User: The target is a DUF1902 domain-containing protein from Gammaproteobacteria: MKKTFNLDHPKIKVPRVVDSVKHEIRKFLKKERKKPLPSDTKYWGFDCRCGQSEEAAAVVELPLLMETIDDLVANNVMTIYVEITAKAVKVEDSPR

The starting nanobody, numbered sequentially along its chain: QVQLVESGGGSAQPGGSLRLSCAVSGSTSGIGIAGWFRQAPGKQRELVARINLGVSLINYADSVKGRFTISRDNGWNTVYLQSNSLKPEDSAVYYCNVKQVDKRLDISYSYWGQGTQVTVSS

A model of the two together, with the target as the first chain:
Amino acid sequence: MKKTFNLDHPKIKVPRVVDSVKHEIRKFLKKERKKPLPSDTKYWGFDCRCGQSEEAAAVVELPLLMETIDDLVANNVMTIYVEITAKAVKVEDSPR
Amino acid sequence: QVQLVESGGGSAQPGGSLRLSCAVSGSTSGIGIAGWFRQAPGKQRELVARINLGVSLINYADSVKGRFTISRDNGWNTVYLQSNSLKPEDSAVYYCNVKQVDKRLDISYSYWGQGTQVTVSS
Repeated sequence: MKKTFNLDHPKIKVPRVVDSVKHEIRKFLKKERKKPLPSDTKYWGFDCRCGQSEEAAAVVELPLLMETIDDLVANNVMTIYVEITAKAVKVEDSPR
Repeated sequence: QVQLVESGGGSAQPGGSLRLSCAVSGSTSGIGIAGWFRQAPGKQRELVARINLGVSLINYADSVKGRFTISRDNGWNTVYLQSNSLKPEDSAVYYCNVKQVDKRLDISYSYWGQGTQVTVSS
């Protein structure tokens, strides 16, 4: 997922728009986790970036993504870029 | 595994100040969010201040903006809350909270301290 969300909606309050953004992210993650695993893959992992734009986005840990969206909103960020990239996590980690 | 111990609570006069400290011990690798919450009798626990490292943001509850300052040392050994211009409505038990990511399991753990009482007389 590489998507910019506009939270400034003329008819919908910001908390409701944020709930729909989080729902869309959860649906994306659920869909990606259902994809067949490549050989030598234990599970699907995810790399996340988030910020007020693609250029300003920072690396964010997936388990902290939803709270990070809340923190951006609390700082009056009304356009949120979310990038979520699936990666194959190997059955056995390289010793390096 | 993180342990949190709050200190610096106590009694203050209106307009006074208290500096709350949260000693953070154990394995601190992967801490990405730290904050202070408070709970007054008969009320729900509320966020007071939070640091989000990933996006370099600090947030305050509207009721404390301009009066309270959250900070930390560089090593995550201590998280502070400088509480100035105290009001009777700031009286509560204050709790430190951190969230630590386990990258292998792709989950976060939430840790809480035992709390420290702040009482502002009227």

Advisor: All structures and outcomes here are model predictions, untested by experiment.

User: The first step is V55Y with L57E, in CDR2. V55 rests on target T68, and L57 on target D71, L72 and N75. Is predicted binding unchanged?

Advisor: No, it drops sharply, with no reliable pose, so the starting design stays. Tyrosine may crowd T68, or glutamate may be repelled by D71.

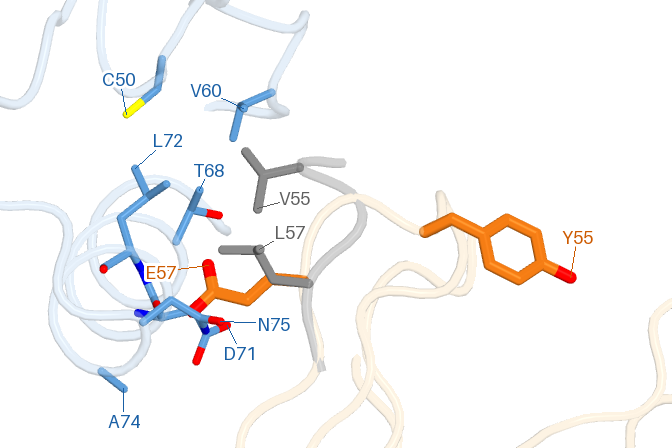
V55Y and L57E overlaid on the earlier pose near target T68, D71 and L72, with old side chains gray, new ones orange and target residues blue. Dashes in these pictures mark polar contacts in a single prediction; the description keeps to bonds found in a majority of the models.

User: Next come G54Y in CDR2 and K99D in CDR3. G54 grazes target A58 and V59, while K99 touches target L64 and forms a salt bridge with E67. Is predicted binding diminished?

Advisor: No, it is enhanced, and this becomes the working design. Y54 lies against target V60, E61 and L64. D99 still touches L64 but puts a negative charge near E67. The added aromatic packing may outweigh the lost bridge, though neither change is tested alone.

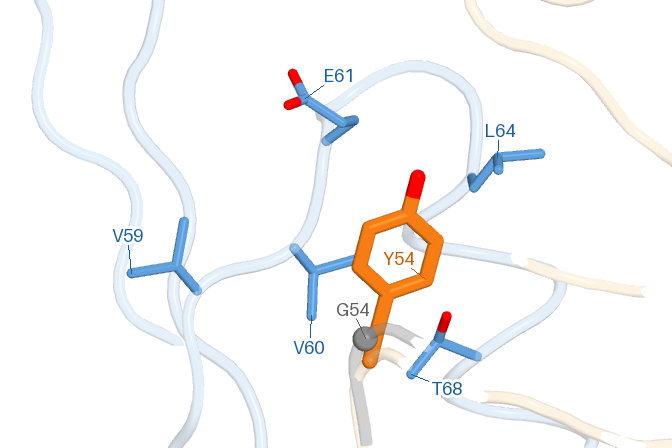
G54Y beside target V60, E61 and L64.

User: In CDR3, L105 hydrogen-bonds through its backbone to target R96, and D106 touches target P63. Good or bad for predicted binding: L105E with D106F?

Advisor: Very bad, so both are dropped. E105 has no lasting target contact, while F106 meets target Y43 and P95. The loop may shift, sacrificing its backbone bond.

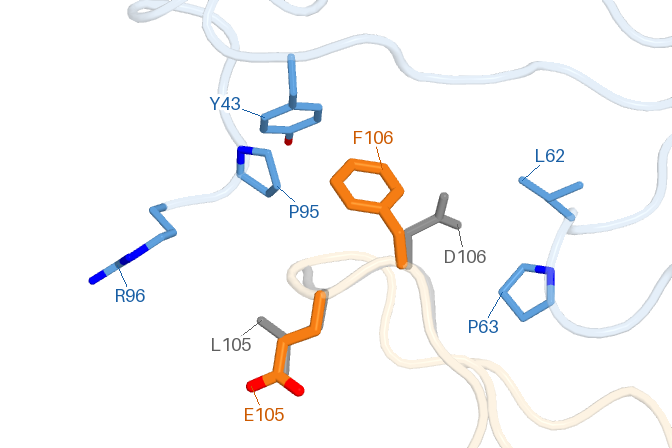
L105E and D106F near target Y43, P95 and R96.

User: Y54 covers target V60, E61 and L64, and V55 now touches target T68 and L72. Would Y54F with V55R give a stronger predicted partner than the working design?

Advisor: No, a far weaker one, without a dependable pose. Arginine may be too long and charged for the spot beside L72, though losing the tyrosine hydroxyl could also matter.

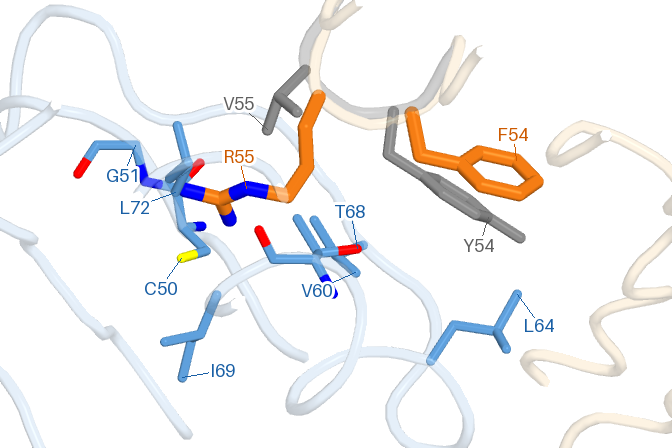
Y54F and V55R overlaid on the earlier pose near target V60, L64, T68 and L72.

User: What about Y54R with D99G? Y54 has those same contacts, and D99 sits against target L64, near E67. Does modelled binding stay the same?

Advisor: No, it goes down, and neither is kept. R54 forms a salt bridge with target E61, but binder K103 loses its own. R54, G99 and binder S108 all lack steady contact with L64, suggesting that covering this leucine matters more than relieving charge repulsion.

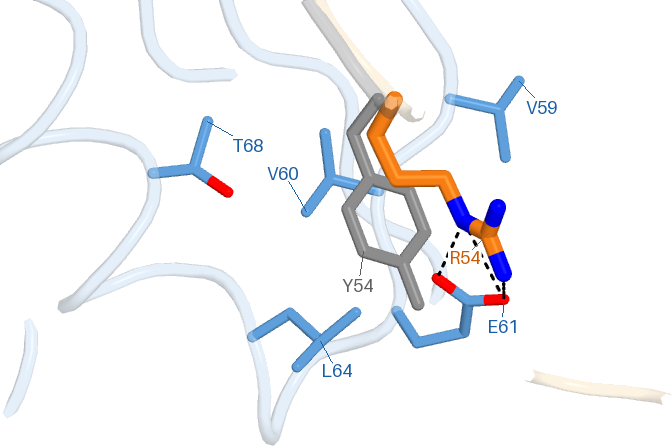
Y54R beside target V60, E61 and L64.

User: In CDR2, N52 hydrogen-bonds to target T68 and D71, and N59 to target N75 and the D71 backbone. Do N52H and N59D diminish expected binding?

Advisor: Yes, greatly, and no convincing pose emerges. Histidine may not match the amide's geometry, and aspartate cannot donate a hydrogen bond to a backbone carbonyl.

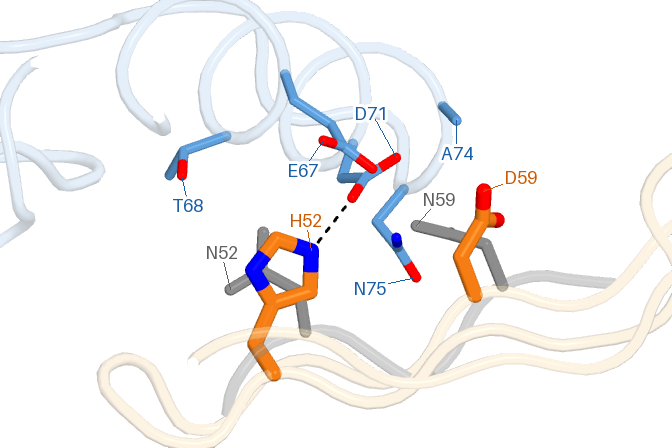
N52H and N59D near target T68, D71 and N75.

User: R50, in CDR2, forms salt bridges with target E67 and D71, and V55 contacts target T68 and L72. Are R50N and V55M good or bad for computed binding?

Advisor: Very bad, leaving the pose uncertain. Short, neutral asparagine cannot make those bridges, which is a plausible cause, although methionine may also fit poorly.

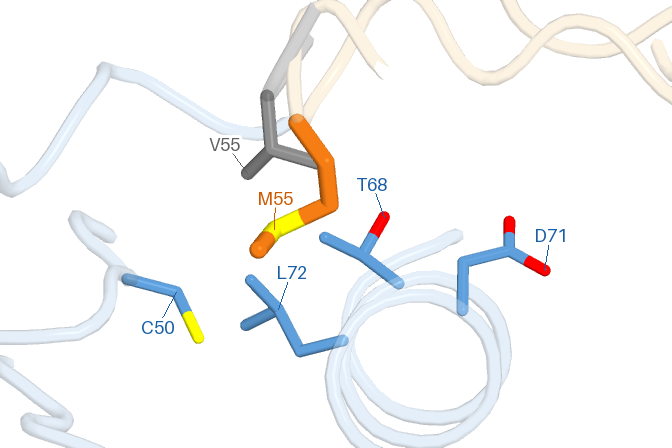
V55M overlaid on the earlier pose near target T68, D71 and L72.

User: Now V55I with L57Y. V55 sits on target T68 and L72, and L57 on target L72 and N75. Do they make a stronger predicted partner?

Advisor: Yes, and both enter the working design. I55 keeps valine's contacts and adds target D71. Y57 keeps leucine's, reaches target V77 and hydrogen-bonds to target Q52. Both probably fill more of the surface around L72.

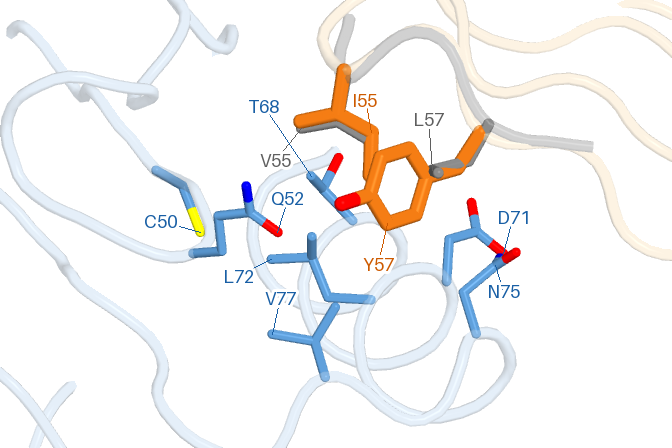
V55I and L57Y near target Q52, T68, L72 and V77.

User: I55 touches target T68, D71 and L72, and N59 hydrogen-bonds to target D71 and N75. Do I55Y and N59Y leave predicted binding unchanged?

Advisor: No, it falls steeply, and the placement is unreliable. Both variants carrying Y55 fare this way, hinting at limited room, but replacing N59 may also break its hydrogen bonds.

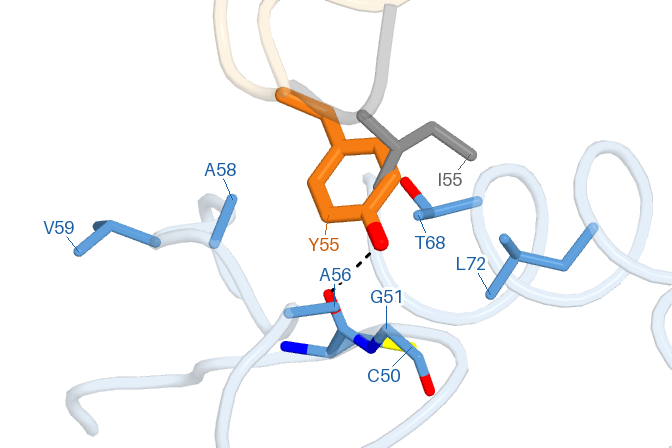
I55Y near target C50, T68 and L72.

User: In CDR3, V101 nestles against target E61, P63 and L64, while L105 only brushes target R96. Is modelled binding diminished by V101N with L105Y?

Advisor: Yes, severely, with no trustworthy pose. A polar amide probably suits the proline and leucine less well than valine, though Y105 may share the blame.

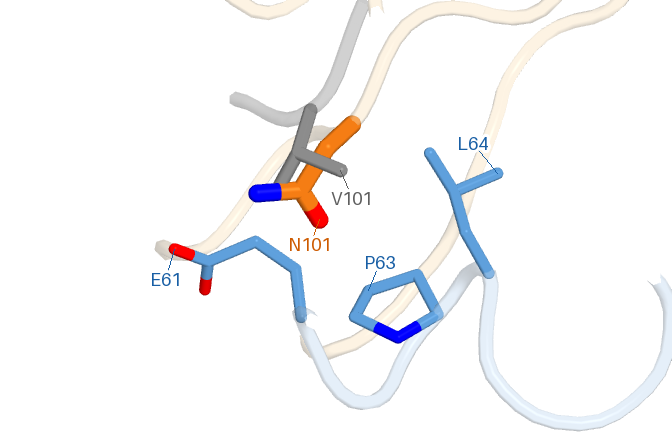
V101N beside target E61, P63 and L64.

User: Y57 bonds to target Q52 and lies on L72, N75 and V77. D106 skims target L62, P63 and R96. Good or bad for expected binding: Y57K with D106W?

Advisor: Very bad; the complex has no well-defined arrangement. Lysine brings charge to a partly hydrophobic patch, and tryptophan may be too bulky for the loop's position.

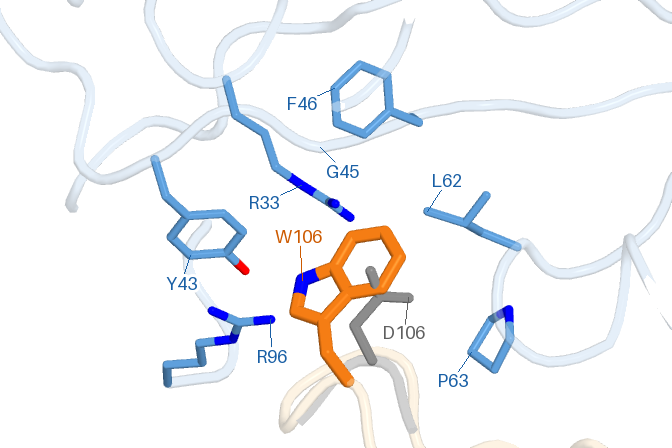
D106W overlaid on the earlier pose near target L62, P63 and R96.

User: R50 now pairs with target D71. R104, in CDR3, touches target P95 and bonds through its backbone to R96. Would R50K with R104V make a stronger predicted partner?

Advisor: No, a roughly equivalent one, so the working design stands. K50 bridges to both target E67 and D71, while V104 only grazes P95. Lysine seems able to supply the charge at 50, though a gain there could mask a loss at 104.

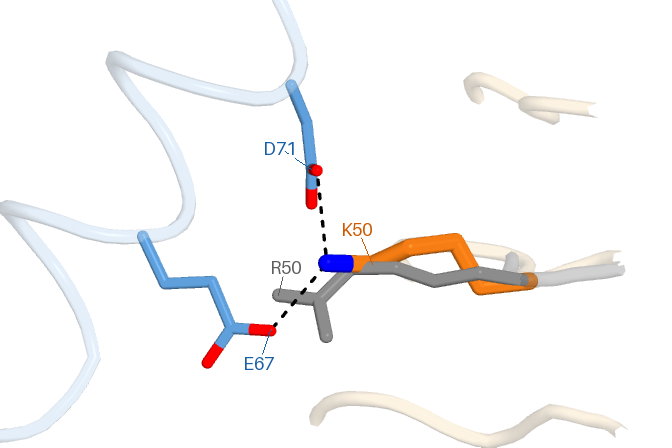
R50K beside target E67 and D71.

User: Next is Y54L with R104Y. Y54 rests on target V60, E61 and L64, and R104 contacts target P95 and R96. Is computed binding unchanged?

Advisor: No, it goes far down. Y104 preserves arginine's contacts, but L54 misses target E61, and binder D99 and S108 lose target L64. The smaller side chain at 54 may loosen the fit around that leucine.

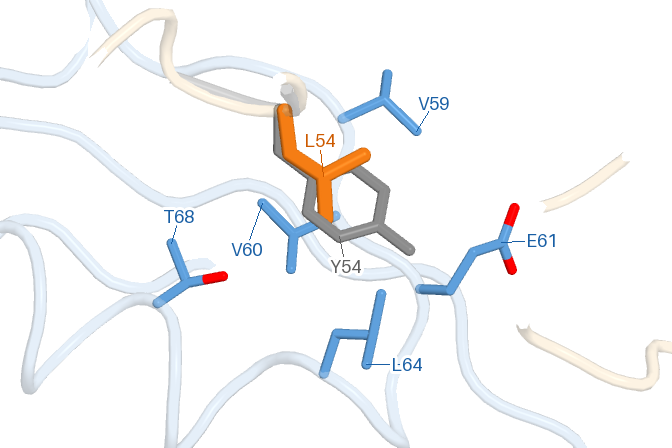
Y54L beside target V60, E61 and L64.

User: I55 meets target T68, D71 and L72, and Y57 meets target Q52, L72, N75 and V77. Do I55T and Y57W diminish predicted binding?

Advisor: Yes, by a wide margin. T55 has only faint contacts, with target C50, A58 and T68. W57 retains the packing but loses the Q52 bond. Threonine is branched like valine but polar, so lost hydrophobic contact with L72 is a likely factor.

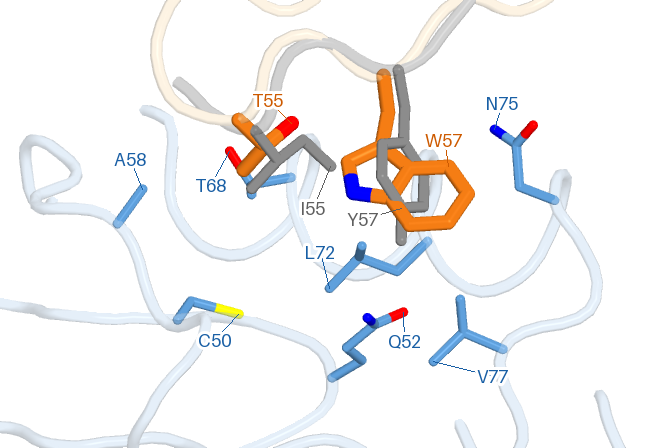
I55T and Y57W near target Q52, T68, L72 and V77.

User: N52 hydrogen-bonds to target T68 and D71, and L105 lightly touches target R96. Are N52D and L105P good or bad for modelled binding?

Advisor: Very bad, with no credible pose. Aspartate swaps a hydrogen-bond donor for a negative charge beside D71, and proline may distort CDR3.

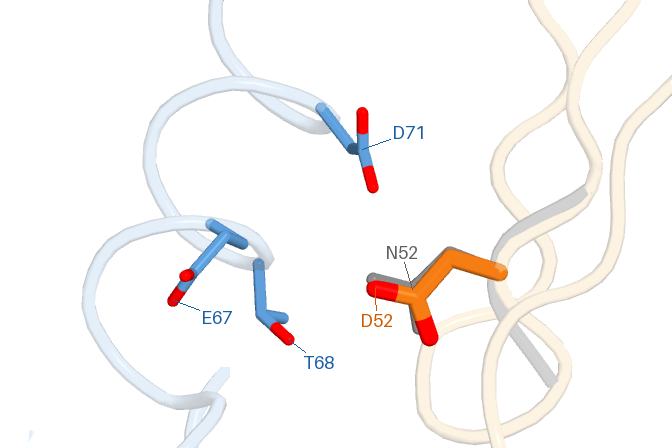
N52D overlaid on the earlier pose near target E67, T68 and D71.

User: Y57 bonds to target Q52 and covers L72, N75 and V77. K103, in CDR3, forms a salt bridge with target E61. Do Y57L and K103R give a stronger predicted partner?

Advisor: Yes, and both are kept. The restored L57 touches only target L72 and N75, and R103 maintains the E61 bridge. Binder Y54 gains a hydrogen bond to E61, and the binder's I58 backbone gains one to N75. These may reflect better seating, though neither change can be credited alone. The Q52 bond appears dispensable.

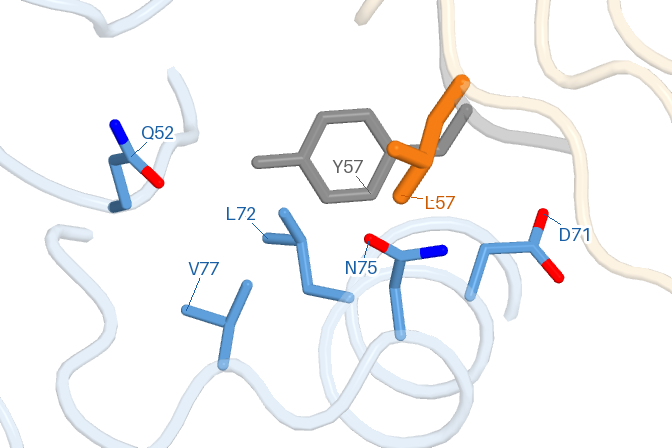
Y57L near target Q52, L72, N75 and V77.

User: Which design is best overall, and what does this target want?

Advisor: The best carries G54Y, V55I, K99D and K103R, and is predicted to bind far better than the start, with a confidently modelled interface: QVQLVESGGGSAQPGGSLRLSCAVSGSTSGIGIAGWFRQAPGKQRELVARINLYISLINYADSVKGRFTISRDNGWNTVYLQSNSLKPEDSAVYYCNVDQVDRRLDISYSYWGQGTQVTVSS

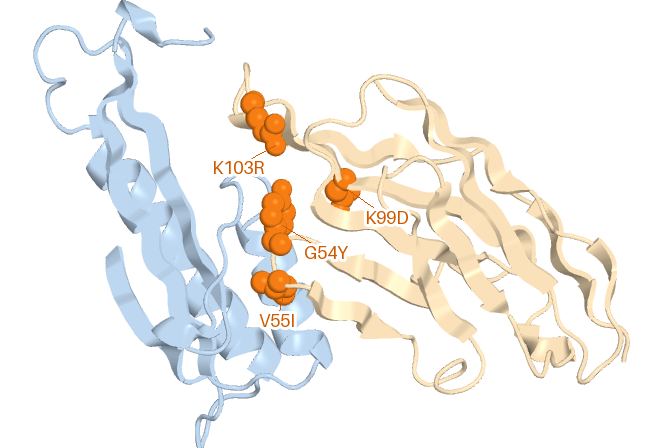
The final complex, with the target pale blue, the binder pale orange and side chains differing from the start as orange spheres.

The predictions favor covering two hydrophobic areas. Around target V60, P63 and L64, they prefer tyrosine at binder position 54 and valine at 101, supported by I33, D99 and S108. Around target T68 and L72, they prefer a compact, branched hydrophobic residue at 55, isoleucine in the best design, with leucine or tyrosine at 57.

They also favor positive side chains at binder 50 and 103, facing target D71 and E61, and asparagines at 52 and 59 for hydrogen bonds to target T68, D71 and N75. Binder R104 and D106 hold the target's tail, through a backbone bond and a salt bridge to R96.

The things to avoid are new negative charges near target D71, bulky or polar residues at binder 55, charges at 57, large aromatics at 106, and uncovering target L64. Because the changes come in pairs, each individual preference remains an inference.